Side-chain substitutions in a nanobody against a Dyadobacter aminotransferase

Our target is a class IV aminotransferase from Dyadobacter, possibly a single domain of it: MLCLETICIENRELKNLSYHEARLNKTRRELWGYEDEWDLNALLKVPDHVTESMHKCRVVYSKGIDKIQWEPYSPRAIRKIRRVYDDEIDYRYKYDNRDALNTLFAQRGDADEILIIKNGLVTDSNYCNVAFFDGTRWLTPASPLLPGTRRAHLLDEGIIQTAEIRESDIAKFSRIRLFNAMVDWAHAATLDVSLIA

Our starting binder and first reference is this nanobody, numbered sequentially along its chain: QVQLQESGGGLVQAGGSLRLSCAASGRISSNFVMGWFRQAPGKEREFVTAISYSGGSTNYADSVKGRFTISRDNAKNTAYLQMNSLKPEDTAVYYCAGNNPGPGGSRDDNDYWGQGTQVTVSS

Backbone model:
Amino acid sequence: MLCLETICIENRELKNLSYHEARLNKTRRELWGYEDEWDLNALLKVPDHVTESMHKCRVVYSKGIDKIQWEPYSPRAIRKIRRVYDDEIDYRYKYDNRDALNTLFAQRGDADEILIIKNGLVTDSNYCNVAFFDGTRWLTPASPLLPGTRRAHLLDEGIIQTAEIRESDIAKFSRIRLFNAMVDWAHAATLDVSLIA
Amino acid sequence: QVQLQESGGGLVQAGGSLRLSCAASGRISSNFVMGWFRQAPGKEREFVTAISYSGGSTNYADSVKGRFTISRDNAKNTAYLQMNSLKPEDTAVYYCAGNNPGPGGSRDDNDYWGQGTQVTVSS
């Protein structure tokens, strides 16, 4: 079993590295019992071939680092979201194996993303945490499938707040925003909730 | 670029069985998900089933659970849909679908569709 950190690089700088490090060290401790803490700033050196454009760094790990990959990244547009249901899905760690998420994602048909409903609660999309706008505040599900690193940062900054969000609550909001480590909050895909089918 | 070709459709009596095949050609990644959708006349295309590249994860629409089984043979890049206990309501055009899910939702995520194969279940 392997886990993954996906770290945004812009202008040759690793973004939110402290949040990725905290999640990686917590995962290693909780999942495998490893008590040593890694210093990602010491372990990760941006290679010369990485330009100033957006790239991602994938760190695949368990007891040790299995591999580190550096590749250009261009986000895809999201214009329509399909609800999917799975009460049994487990993604509480960022597993390298995405089989369960990939088969849920296949249900999207002509949509661009999915919104995963677990036990009547809104959780995550396939690639993102989500937040909903109530006219005043951005609220994010209190129990996501995976607590993302950008979600942690946005919570610490007070930009989003947690709430229990039921599927039946979606119509009470105006907008949904999908965000992850790769796309900052200001540029994250934002849709009218009516585009969630 | 991936191309998908279905085969195995036809006419069958209620209670019968059919096996559909979907051969994939082109650049097939180790994350390539395969599955089927179907469309009856006057209805929206609906999800039937999907299988992960490893075969370790499957999903089925409620209407086909227990009657349909998806499998795949990665040496042949082919997915199979075994359809048992067929009902007239299973009558539809069945479309093979495939997807290379891109890391982090990149632009390289493409959906691929076959031409479709007719399944007709007579009462």

Every structure and every change in binding here comes from a computer model judging predicted interfaces, and none is measured.

1. We begin with V33H and S54H. The binder's Val33, in CDR1, rests against target Asn102, and its Ser54, in CDR2, hydrogen-bonds to target Asp99. The mutant is far inferior by the score. No reliable pose emerges, so we cannot describe new contacts, though two rings may be too bulky where small side chains sat.

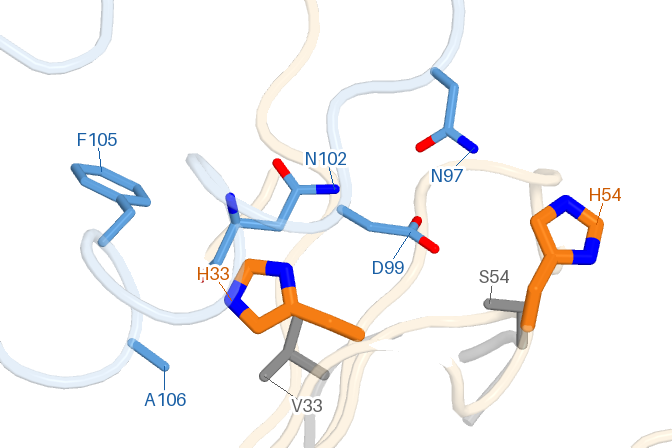
V33H and S54H near target Asp99 and Asn102, with old side chains gray, new ones orange and target residues blue. Here and below, any dashes link polar atoms that lie close in one sampled model; some don't hold up in repeat predictions, and the text doesn't count them.

2. Next come I51V, S54G and S57E, all in CDR2. Ile51 grazes target Thr103, Ser54 bonds to target Asp99, and Ser57 lies against Asp99 while hydrogen-bonding to Thr103. Together they are predicted to be harmless, without benefit. Val51 and Gly54 make no lasting contact, while Glu57 rests on target Asp99 and Ala100. The two serine bonds appear dispensable, or else compensated.

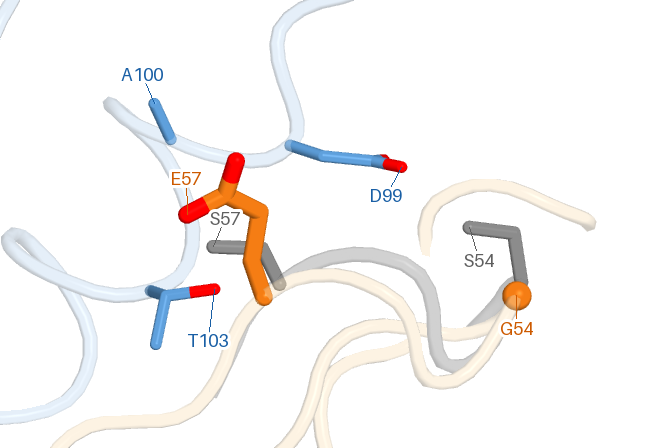
S57E and S54G beside target Asp99, Ala100 and Thr103.

3. Now we pair S57G with G105D and D109E in CDR3. Ser57 meets target Asp99 and Thr103; Gly105 bonds backbone to backbone with target Arg76; Asp109 forms a salt bridge with Arg76 and a hydrogen bond with target Tyr127. We expect a weaker binder. Asp105 gains a salt bridge to target Lys56, but Gly57 hardly makes contact, Glu109 holds nothing steadily, and binder Gly102 loses its bond to Tyr127. The losses probably outweigh the new charge pair.

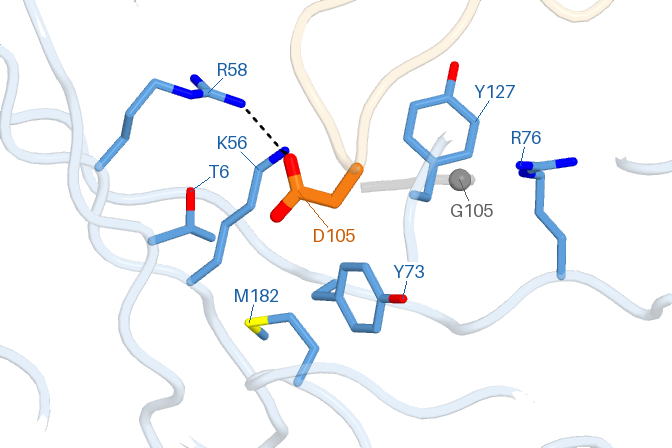
G105D among target Lys56, Tyr73 and Arg76.

4. Consider S52V with G104V. The binder's Ser52 sits against target Asp99, and its Gly104 makes a backbone hydrogen bond to target Tyr73. This pair is predicted to be very harmful. Both contacts survive, but Val104 now lies against target Ile78, Glu113 and Tyr127, and binder Ser54 loses its bond to Asp99. That suggests a shifted pose, perhaps because a branched, nonpolar side chain fits poorly at one of these sites.

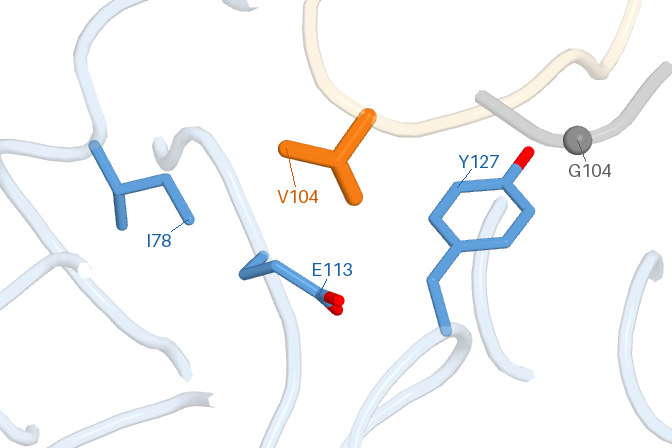
G104V with target Ile78, Glu113 and Tyr127, the old binder overlaid on the new pose.

5. With S52T and P103T, we change the serine against target Asp99 and a CDR3 proline whose backbone bonds to target Lys56. By the score, the mutant is level with the reference. Thr52 also reaches target Thr103, and the binder's new Thr103 adds a second bond to Lys56. Elsewhere, binder Val33 leaves target Asn102 while other contacts form, so gains and losses may cancel.

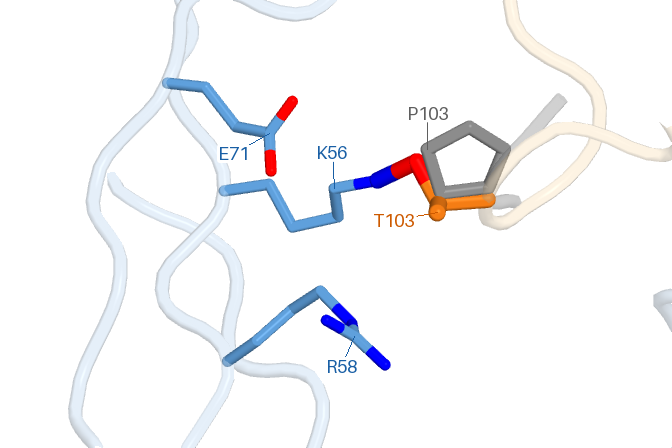
P103T next to target Lys56, Arg58 and Glu71.

6. S57P and N59S replace the two CDR2 residues that hydrogen-bond to the target's helical Thr103. The prediction is that they are harmless, though no help. Pro57 rests on target Asp99 and Ala100, and Ser59 bonds to target Gln107 instead. Binder Asp109 also loses its salt bridge to target Arg76. This edge of the interface seems to accept more than one arrangement.

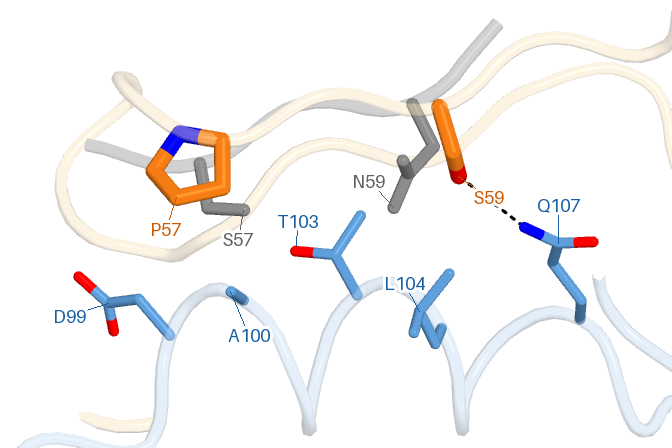
S57P and N59S alongside target Asp99, Ala100, Thr103 and Gln107.

7. Turning to CDR3, we have G102S, P103S and D111E. The backbones of Gly102 and Pro103 bond to target Tyr127 and Lys56, respectively, and Asp111 pairs with target Arg108. The mutant is superior by the score, and all three substitutions carry forward in a new reference. Those interactions all persist, and Ser103 adds a bond to Lys56. Threonine did likewise in mutant 5 with no net gain, so that bond alone is an incomplete explanation.

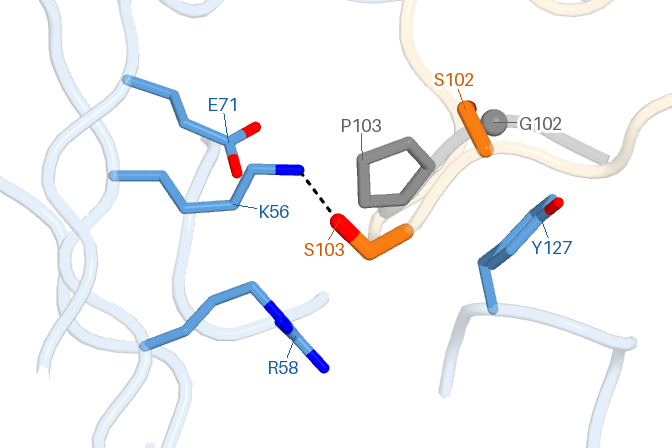
P103S and G102S near target Lys56, Arg58 and Tyr127.

8. In the same loop we try N99Y, P101N and S102T. The binder's Asn99 hydrogen-bonds to target Arg108, Pro101 rests on target Asn102, and Ser102 bonds through its backbone to target Tyr127. A much weaker binder is expected. Tyr99 lies against target Phe105 and Ala106, and Asn101 bonds to Asn102 and Tyr127. However, Thr102 loses the backbone bond, and framework Phe37 leaves target Gln107. A large ring and a lost proline may disturb how the binder seats on the helix.

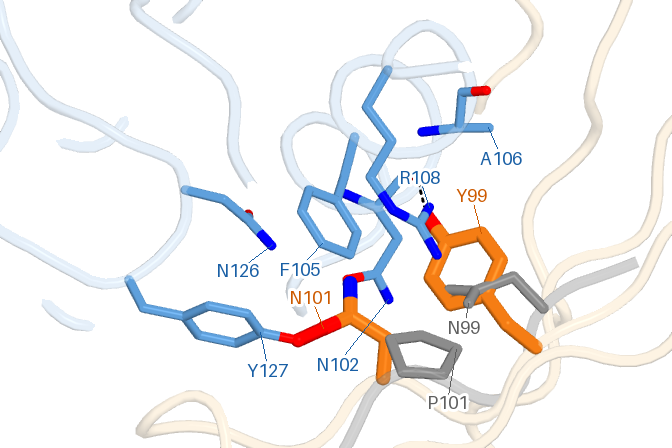
N99Y and P101N by target Asn102, Phe105, Ala106 and Tyr127.

9. V33F and P101V alter two binder residues that lie against target Asn102, with Val33 also touching target Thr103 in this reference. The pair is predicted to be severely harmful, and the model finds no dependable pose. As in mutant 1, a ring at position 33 may lack room, although losing the proline's rigidity could matter too.

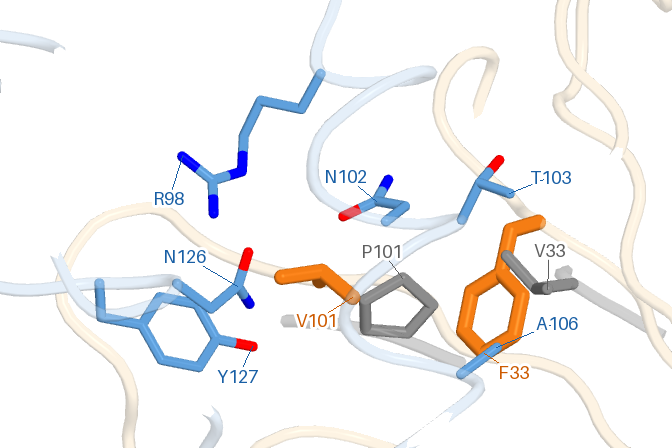
V33F and P101V near target Asn102, Thr103 and Tyr127.

10. Now take S103T and G104E. The binder's Ser103 bonds twice to target Lys56, and Gly104 offers only its backbone bond to target Tyr73. This mutant is expected to be a stronger binder, and it becomes the reference. Its Thr103 makes only glancing contacts. Glu104, though, keeps the backbone bond, forms a salt bridge with Lys56, hydrogen-bonds to target Thr6, and lies against target Tyr73 and Met182. A carboxylate reaching this basic patch on the target's strands is the likely benefit, though it is not tested alone.

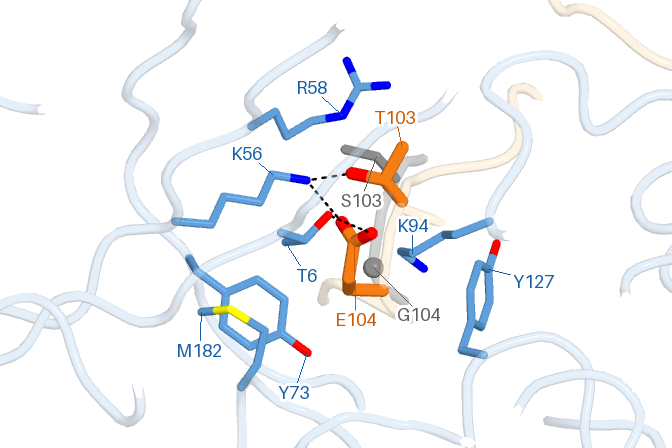
G104E and S103T with target Thr6, Lys56, Tyr73 and Met182.

11. Further along CDR3 come S106P and D109Y. Ser106 rests on target Tyr73, while Asp109 pairs with target Arg76 and bonds to target Tyr127. By the score, the result is greatly inferior. Both new residues lie against Arg76, and Tyr109 reaches target Phe105 and Arg108. Meanwhile, binder Glu104 trades target Lys56 for Lys94, and Gly105 loses its backbone bond to Arg76. The proline's constraint or the tyrosine's bulk probably displaces the loop.

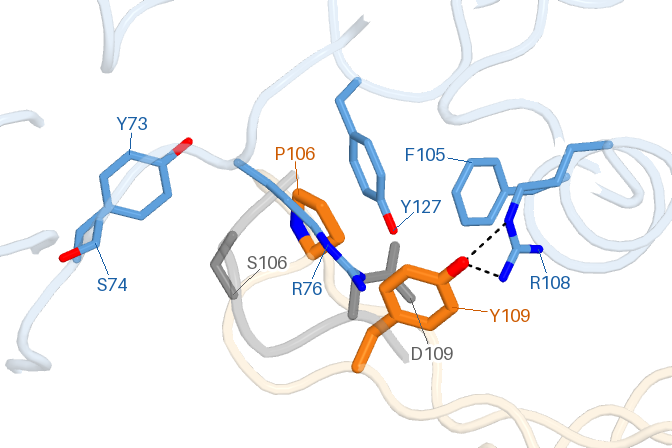
D109Y and S106P among target Tyr73, Arg76, Phe105 and Arg108.

12. E104Q and G105T change the glutamate that meets target Thr6, Lys56 and Tyr73, and the glycine that bonds to the backbone of target Arg76. They are predicted to be harmful. Gln104 merely brushes Lys56, Thr105 finds no stable partner, and binder Arg107 loses its backbone bond to target Ser74. Glutamine has glutamate's length without its charge, which points to the salt bridge, but replacing a flexible glycine may also contribute.

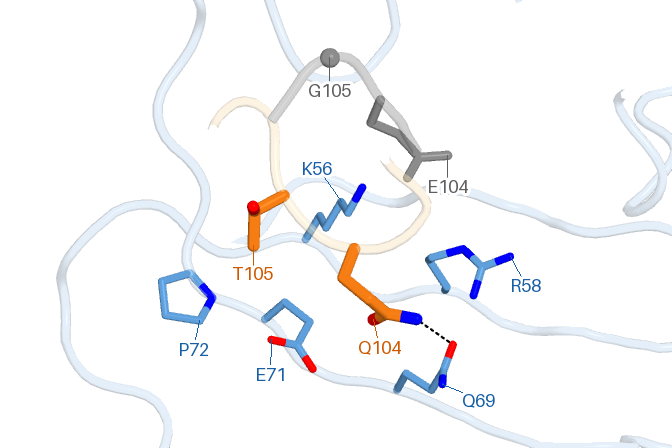
E104Q and G105T near target Lys56, Arg58 and Glu71, the old binder overlaid on the new pose.

13. Here we make I51L, S106A and R107G. The binder's Ile51 skims target Thr103, Ser106 touches target Tyr73, and Arg107 both rests on target Ser74 and bonds to its backbone. The expectation is a weaker binder. Most of these contacts remain, but Gly107 has no side chain to lay against Ser74, and binder Glu104 again swaps target Lys56 for Lys94. A looser loop may position the glutamate less well.

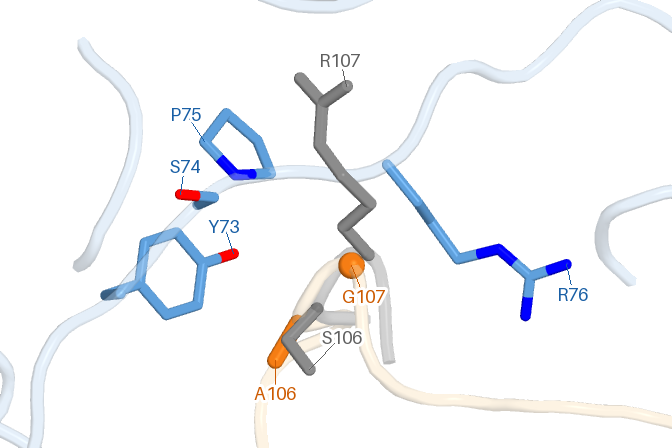
R107G and S106A beside target Tyr73, Ser74 and Arg76.

14. I28T, T103P and E111D change one CDR1 residue and restore two original CDR3 residues. The binder's Ile28 has no consistent contact, its Thr103 grazes target Lys56, Arg58 and Tyr127, and Glu111 pairs with target Arg108. The set is predicted to be helpful and gives us a new reference. Thr28 stays uninvolved, Asp111 keeps the salt bridge, and Pro103 rests on Arg58. Binder Gly105 switches its backbone bond from target Arg76 to Tyr73. Proline may brace the loop beside Glu104, but we cannot separate the three effects.

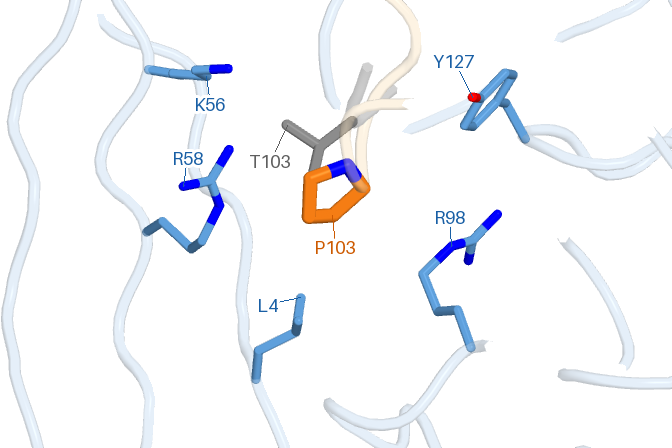
T103P near target Leu4, Lys56, Arg58 and Tyr127.

15. Back in CDR2, we test I51R, S57I and N59T. Ile51 is only just in reach of target Thr103, while Ser57 and Asn59 both hydrogen-bond to it. This mutant is inferior by the score. Arg51 makes no lasting contact, Ile57 covers target Asp99, Ala100 and Thr103, and Thr59 scarcely reaches the helix. Both hydrogen bonds vanish, but mutant 6 tolerates that, so the contacts leave this result partly unexplained.

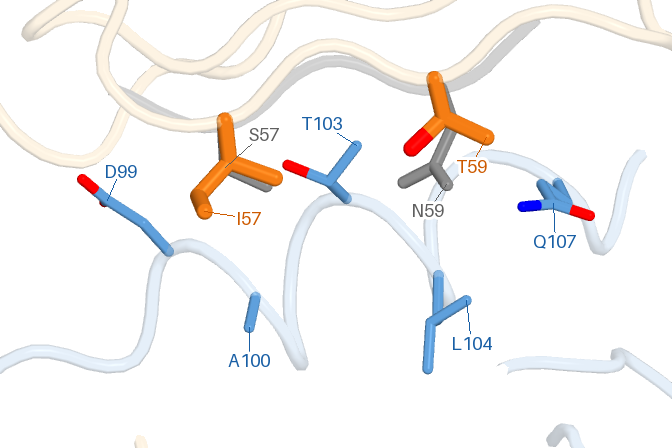
S57I and N59T alongside target Asp99, Ala100 and Thr103.

16. Consider N31D, A50L and G56S. The binder's Asn31 has no regular partner, Ala50 lightly touches target Thr103 and Ala106, and Gly56 grazes target Asp99. We expect a far weaker binder. Ser56 bonds to Asp99, but Asp31 brings a like charge close to it. Leu50 presses on target Ala106 and Gln107, while binder Ser57 and Asn59 each lose a contact with Thr103. Repulsion, crowding or both could be responsible.

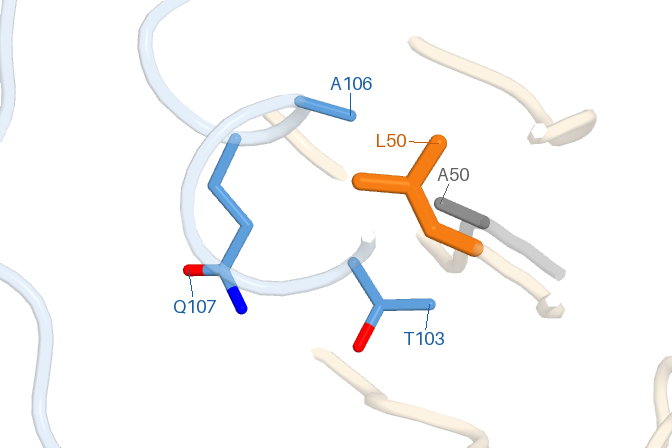
A50L facing target Thr103, Ala106 and Gln107.

The best design overall is mutant 14, which has a confidently predicted interface and is far superior to the start by the score. Its net substitutions are I28T, G102S and G104E: QVQLQESGGGLVQAGGSLRLSCAASGRTSSNFVMGWFRQAPGKEREFVTAISYSGGSTNYADSVKGRFTISRDNAKNTAYLQMNSLKPEDTAVYYCAGNNPSPEGSRDDNDYWGQGTQVTVSS

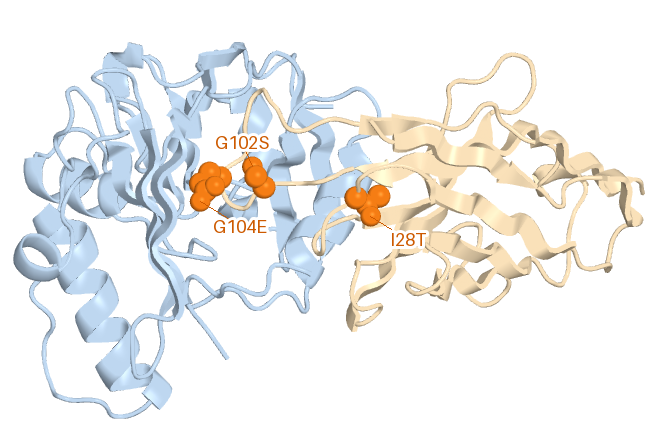
The whole final complex, with the target pale blue, the binder pale orange and side chains that differ from the start as orange spheres.

So what does this target want? Since substitutions always come in groups, each preference is an inference. On the target's strands, the predictions favor glutamate at binder position 104, pairing with target Lys56 and Arg58 and bonding to Thr6, with Pro103 beside it. They favor a CDR3 shape that lets the backbones of Ser102, Gly105 and Arg107 bond to target Tyr127, Tyr73 and Ser74, respectively. At binder position 111, either acidic residue can pair with target Arg108.

Against the target's helix, the predictions favor compact Val33 and Pro101 on Asn102, with the binder's framework Phe37 and Phe47 on Gln107. Small polar residues at binder positions 52, 54, 57 and 59 suit target Asp99 and Thr103, with some latitude. They disfavor mutants with bulk at binder positions 33, 50, 99 or 109, an acid at 31 near target Asp99, or changes in CDR3 that pull Glu104 away from target Lys56.